The target was an AlpA family transcriptional regulator from Pseudomonadota.

Target sequence: MKQAVAEELARRQERRNARPTGTAQYLGVSLATLWRWHAERPDFPRARKIGPRATVWDLNEIDAWLNAQEQ

Starting nanobody (VHH), numbered sequentially along the chain: EVQLLESGGGEVQPGGSLRLSCAASGFTVSENMMSWYRQAPGKQREWVSIILPNGDTEYAESVKGRFTISRDNAKNTLYLQMSSLRAEDTAVYYCARLENIAIDGYTDIIRYWGQGTLVTVKP

Modelled complex:
């Protein structure tokens, strides 16, 4: 029981990658705003390209960026 | 080779309108993130607007409600319709293609710029 819960939590942690639309939804912004932030804010997390048409953000890095924002 | 050719700049009175055009070659406008930037004398180049391949748009707060980004896919051309122009809108306006590339498996943005077109709003 404890090990199965820990394994599910670990799988959820490993799955905290989101495609652009999911990342925008997670942040509560438009997709256009997400890509604007990526282009214009040097501190905004980089995404990973895991294939020619597959780009994801690590939502843990998104959370860290949000926590670093004082404004 | 990627080329972007801006046109449509000129002098206008406050409250006037202009439409800027950016004719593109070497890539398909509708398949790329496209932006307008501007640079006023003595200032850093600043972002104005973006349009995504899916048609989503966003604007800098200073131009929201006055400027409209659009494209004509048959002409492979990006537009910026500017209205209610103010003196602070005076700048060289640049069309840009924003290409999302991978560096060590992480994304970065490469910007391809046109030469710019001057918009002057008279005092």
């Amino acid at each position: 029981m404890k090990q199965a819960v820990a394994e599910e939590l670990a799988r959820r942690q490993e799955r905290r990658n989101a495609r652009p639309t999911g990342t925008a939804q997670y942040l509560g912004v438009s997709l256009a705003t997400l890509w604007r932030w990526h282009a214009e804010r040097p501190d905004f997390p980089r995404a990973r390209k895991i294939g020619p048409r597959a780009t994801v953000w690590d939502l843990n890095e998104i959370d860290a960026w949000l926590n670093a924002q004082e404004q | 080779e990627v080329q972007l050719l801006e046109s449509g700049g000129g002098e206008v009175q406050p409250g006037g309108s202009l439409r800027l055009s950016c004719a593109a070659s070497g890539f398909t406008v509708s398949e790329n993130m496209m932006s307008w930037y501007r640079q006023a004398p003595g200032k850093q180049r600043e972002w104005v607007s973006i349009i995504l391949p899916n048609g989503d748009t966003e604007y800098a707060e200073s131009v929201k409600g006055r400027f409209t980004i659009s494209r004509d896919n048959a002409k492979n051309t990006l537009y910026l319709q500017m209205s209610s122009l103010r003196a602070e809108d005076t700048a060289v306006y640049y069309c840009a293609r924003l290409e999302n590339i991978a560096i060590d498996g992480y994304t970065d943005i490469i910007r391809y710029w046109g030469q710019g077109t001057l918009v002057t709003v008279k005092p």

All structures and effects described here were predicted computationally, and none was tested by experiment.

When introduced into the starting binder, E58D greatly improved predicted binding to the target. In CDR2, E58 had only rested against target A32. The shorter aspartate kept that contact, packed against and hydrogen-bonded to target T33, and formed a salt bridge with target R36. Removing one methylene apparently placed the negative charge where this helix could supply partners for it, whereas the glutamate carboxylate had gone unpaired. This variant became the parent sequence.

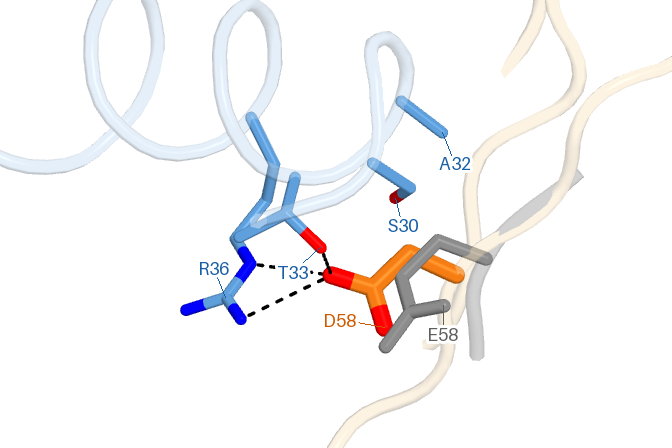
E58D is shown with target S30, A32, T33 and R36, with the old side chain in gray, the new one in orange and target residues in blue. In every panel, a dashed line is a polar contact in that particular model; the discussion ignores those that don't recur across predictions.

Against the target, the N100H+D108G variant was predicted to perform far worse than the parent sequence. Both positions lay in CDR3, where N100 had packed against target W35 and D108 had only grazed target H38. No reliable binding pose was obtained. Histidine may have fitted poorly beside the tryptophan, or glycine may have loosened the loop, but the two effects could not be separated. Neither mutation was kept.

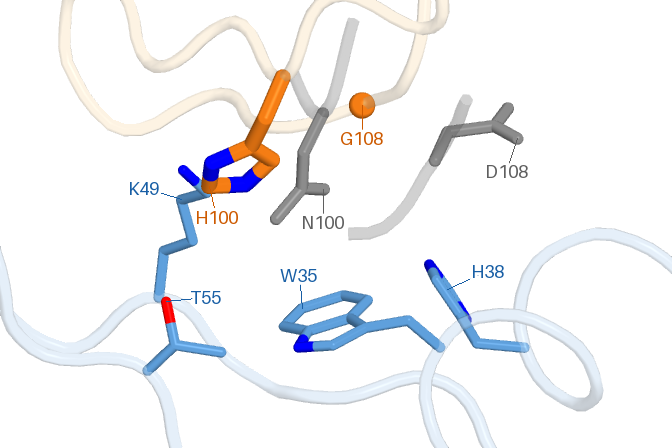
N100H+D108G is overlaid on the parent pose, with target W35, H38, K49 and T55.

Y106V+I109T was likely an improvement. In CDR3, Y106 had lain against target R46 and R48 and hydrogen-bonded to R48, whereas valine touched only R46. Binder I109 had packed against target H38 and A39; threonine retained the A39 contact and hydrogen-bonded to H38. Nearby, binder T107 shifted to packing against H38 and bonding to it through the backbone, and lost its contact with target K49. A small hydroxyl-bearing residue plausibly suited the polar histidine, although neither mutation could be credited alone. Both were carried forward.

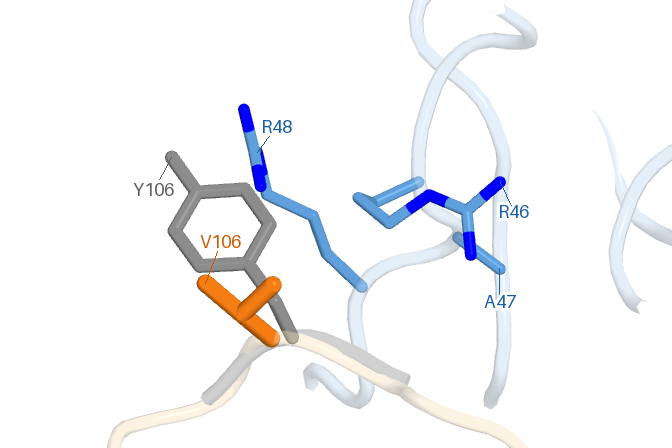
Y106V is shown with target R46, A47 and R48.

If given M33W+D58W, the binder was expected to bind the target far worse than the parent sequence did. M33 in CDR1 had leaned on target W35, and D58 had engaged target A32, T33 and R36. The variant could not be placed on the target with confidence. Two rigid indole rings may have crowded this helix, though either alone might have been responsible. The parent sequence was retained.

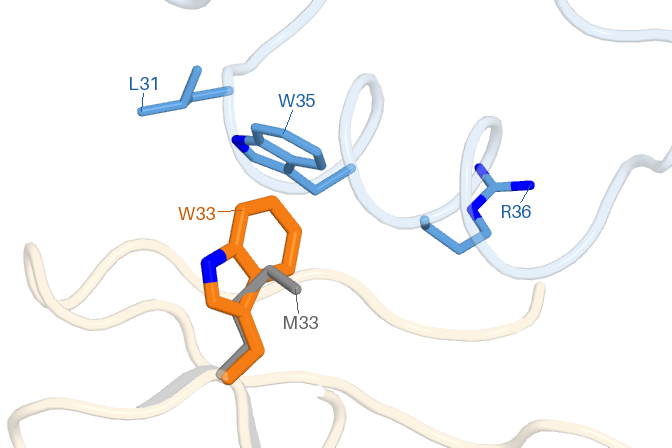
M33W is overlaid on the parent pose, with target L31, W35 and R36.

Versus the parent sequence, L52W was predicted to bind far worse. L52 in CDR2 had nestled against a hydrophobic patch formed by target L31, A32 and W35, and with tryptophan there no dependable complex emerged. Since tryptophan is also hydrophobic, its size and shape were the likelier problem. The mutation was dropped.

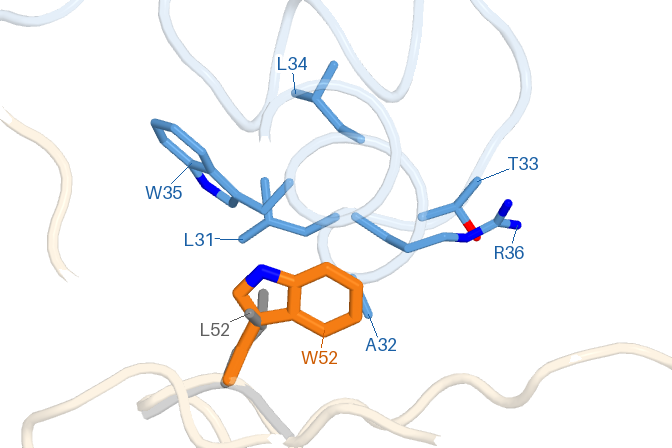
L52W is overlaid on the parent pose, with target L31, A32, T33, L34, W35 and R36.

The computed outcome of T107I for engagement of the target was an improvement. At this CDR3 position, isoleucine preserved the packing against target H38 and A47 and the main-chain hydrogen bond with A47. It gave up the threonine's other hydrogen bonds to those residues and added packing against target R48, while a salt bridge between binder D108 and target R46 disappeared. A gain despite these polar losses suggested that the site favored a larger nonpolar side chain, with β-branching that still suited pairing with the target strand. T107I joined the parent sequence.

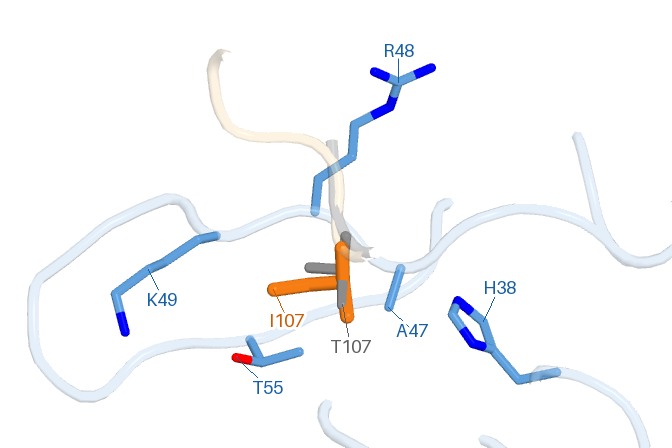
T107I is shown with target H38, A47, R48, K49 and T55.

When introduced into this new parent sequence, R111N impaired predicted binding. R111 in CDR3 had formed a salt bridge with target E40 and a hydrogen bond to the backbone of target A39. Asparagine, short and neutral, made no persistent contact. Elsewhere, binder I50 reached target A32, binder I107 traded target R48 for T55, and binder D108 regained its bridge to target R46. These shifts apparently did not offset the lost charge pair, and the mutation was not kept.

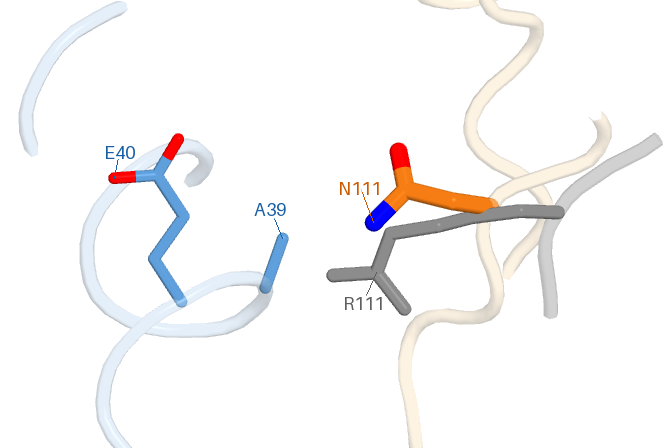
R111N is shown with target A39 and E40.

Against the target, the modelled D56R+D58N variant performed far worse than the parent sequence. Both CDR2 aspartates had touched target A32, and D58 had also bonded to target T33 and R36. The variant yielded no trustworthy pose. Removing two negative charges and adding a positive one near R36 may have been electrostatically unfavorable, or the arginine may have been too bulky. The pair was discarded with the individual effects unresolved.

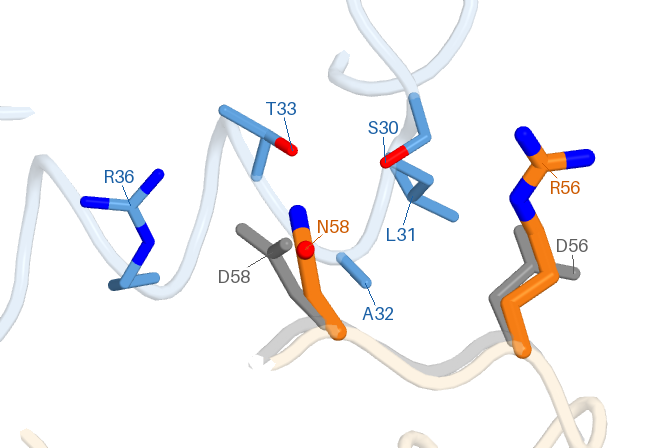
D56R+D58N is overlaid on the parent pose, with target S30, L31, A32, T33 and R36.

A102K+G105E was likely a large setback. In CDR3, A102 had packed against target K49, and G105 had shared a main-chain hydrogen bond with it. The position of the variant on the target was left uncertain. The new lysine could have repelled K49, or glutamate could have disturbed a backbone conformation that depended on glycine. Neither mutation was carried forward.

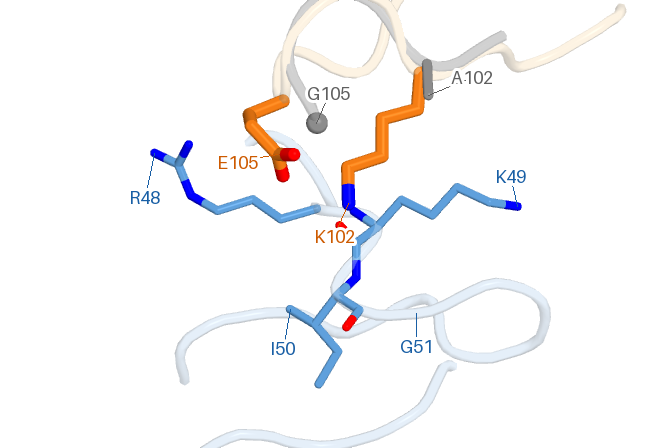
A102K+G105E is overlaid on the parent pose, with target R48, K49, I50 and G51.

If given R111G, the binder was expected to bind the target far worse. Glycine lost the arginine's interactions with target A39 and E40, and binder framework residue W47 also parted from E40. Contacts gained between binder I50 and target A32, and between binder D108 and target R46, did not compensate. The penalty exceeded that of asparagine, perhaps because glycine added flexibility as well as removing the charge. R111 was retained.

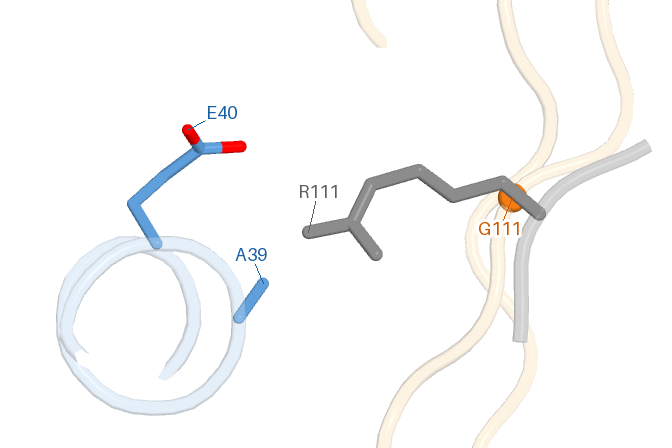
R111G is shown with target A39 and E40.

Versus the parent sequence, D56I+D58Y was computed to bind far worse. The two small CDR2 aspartates had sat against target A32, with D58 also reaching target T33 and R36, and no credible pose was found after their replacement. As in the earlier paired mutations involving position 58, added bulk beside this helix was a possible cause, but could not be assigned to one position. The variant was set aside.

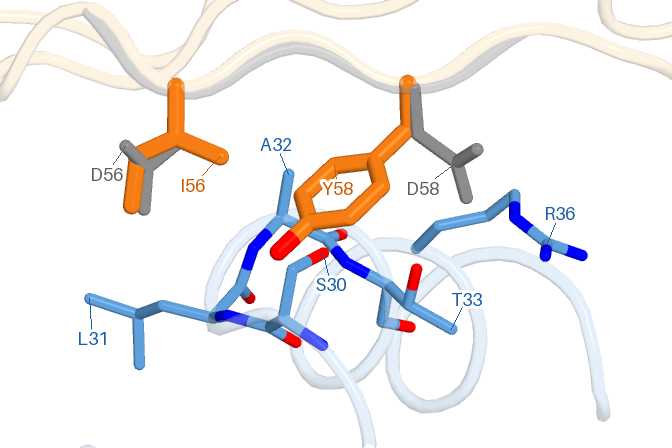
D56I+D58Y is overlaid on the parent pose, with target S30, L31, A32, T33 and R36.

The predicted outcome of L52I for engagement of the target was essentially no change. Isoleucine kept the CDR2 contacts with target L31 and A32 but not with W35, while binder I50 came to rest against target R36. Taken with L52W, this suggested that an aliphatic side chain of about leucine's size mattered more than its exact branching. The parent sequence kept L52.

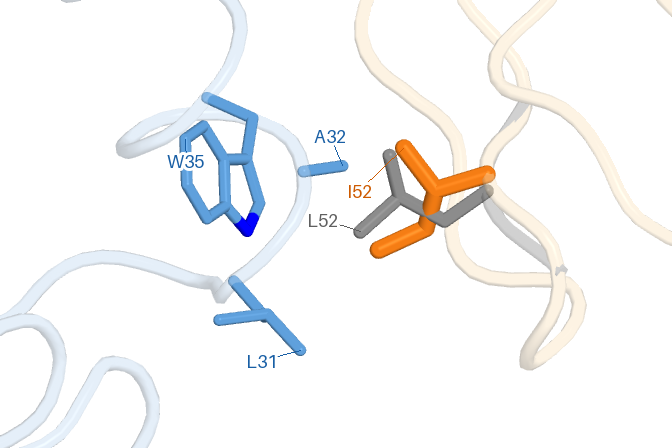
L52I is shown with target L31, A32 and W35.

When introduced into the parent sequence, R111K had no appreciable effect on predicted binding. Lysine maintained the salt bridge with target E40 but lost the hydrogen bond to the target A39 backbone, and binder I50 gained a contact with target R36. Alongside the asparagine and glycine variants, this pointed to a positive charge within reach of E40 as the important feature. The mutation was not adopted.

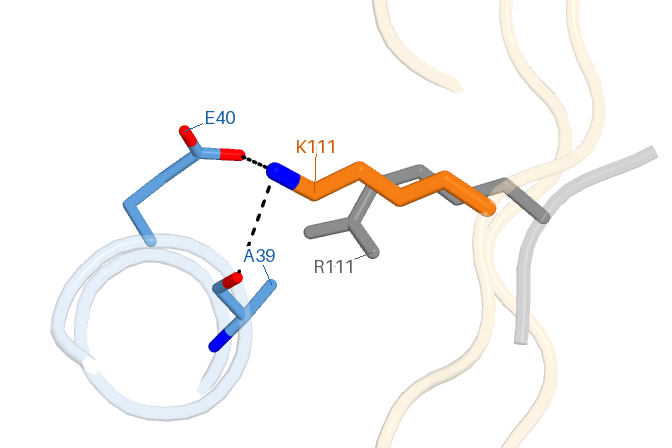
R111K is shown with target A39 and E40.

Against the target, the A102S variant was predicted to perform on par with the parent sequence. Alanine had packed against target K49, whereas serine only brushed it. This CDR3 contact therefore seemed to contribute little, and a small polar residue was tolerated. The parent sequence was unchanged.

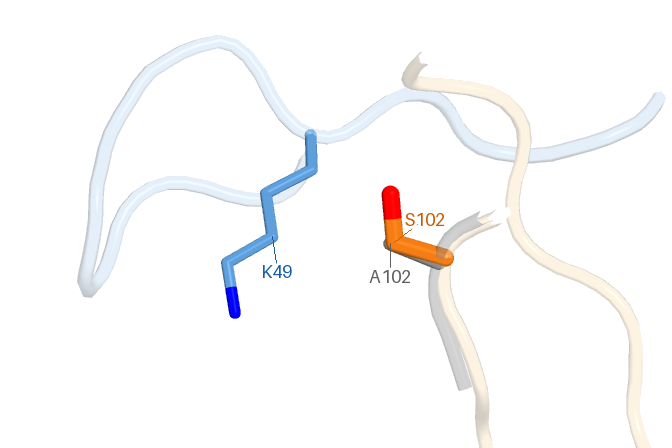
A102S is shown with target K49.

D58Q was likely neutral. Glutamine gave up the aspartate's contacts with target A32, T33 and R36 and instead hydrogen-bonded to target S30. Binder L98, I107 and D108 gained contacts with target A39, T55 and R46, respectively, while binder W47, L52 and A102 lost theirs with target E40, W35 and K49. The salt bridge to R36 thus appeared replaceable. Because glutamine is as long as glutamate, length alone could not explain the advantage of E58D; avoiding an unpaired charge may have mattered more, although the contacts did not settle this. D58 was retained.

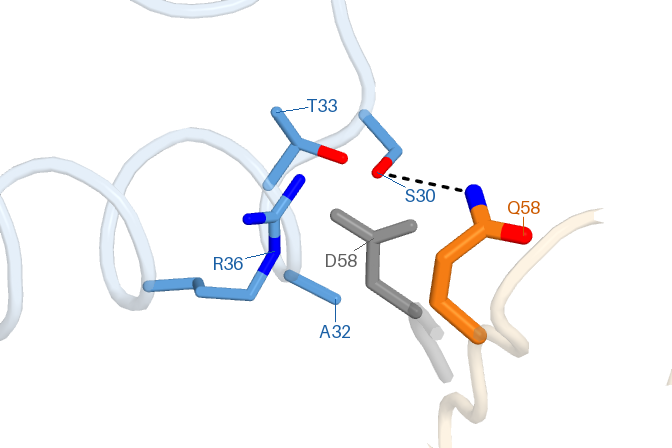
D58Q is shown with target S30, A32, T33 and R36.

If given A102P, the binder was expected to bind the target about as well as before. Proline packed against target K49 as alanine had, suggesting that this part of CDR3 could accommodate its constrained backbone without benefiting from it. The mutation was not carried forward.

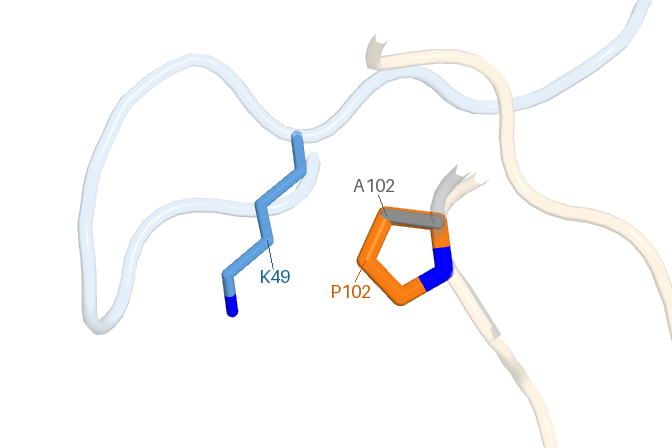
A102P is shown with target K49.

The best design overall carried E58D+Y106V+T107I+I109T. It was predicted to bind far better than the starting nanobody, and its interface was modelled with confidence.

Final sequence: EVQLLESGGGEVQPGGSLRLSCAASGFTVSENMMSWYRQAPGKQREWVSIILPNGDTDYAESVKGRFTISRDNAKNTLYLQMSSLRAEDTAVYYCARLENIAIDGVIDTIRYWGQGTLVTVKP

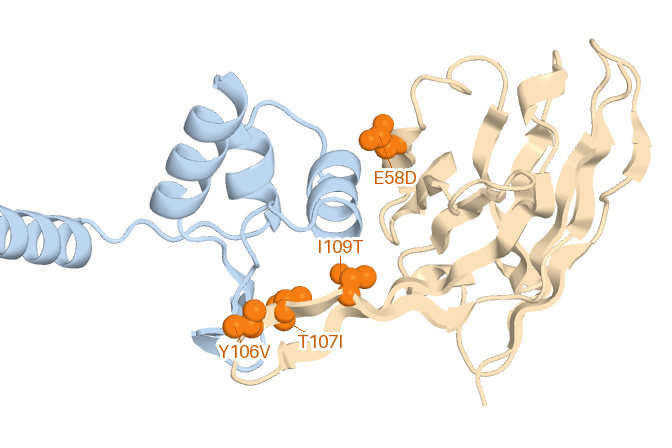
The whole final complex is shown with the target in pale blue, the binder in pale orange and the side chains that differ from the start as orange spheres.

Overall, the predictions favored a binder that covered the target's helical surface from L31 to E40 and paired its CDR3 backbone, at G105 and I107, with target K49 and A47. At binder position 58, they favored aspartate facing target T33 and R36, or equally glutamine, over glutamate. Position 52 was best served by a medium-sized aliphatic residue, position 107 by isoleucine rather than threonine, and position 111 by arginine or lysine to pair with target E40. V106 and T109 were favored as a pair, and position 102 accepted alanine, serine or proline. Binder M33 and N100 against target W35, and framework Y37 and W47 near target E40, also formed part of the interface but were not varied individually.

The predictions argued against tryptophan at binder position 52 and short, uncharged residues at 111. With less certainty about the residue responsible, they also disfavored paired mutations that brought bulk or positive charge to positions 33, 56 and 58, and the CDR3 combinations N100H+D108G and A102K+G105E.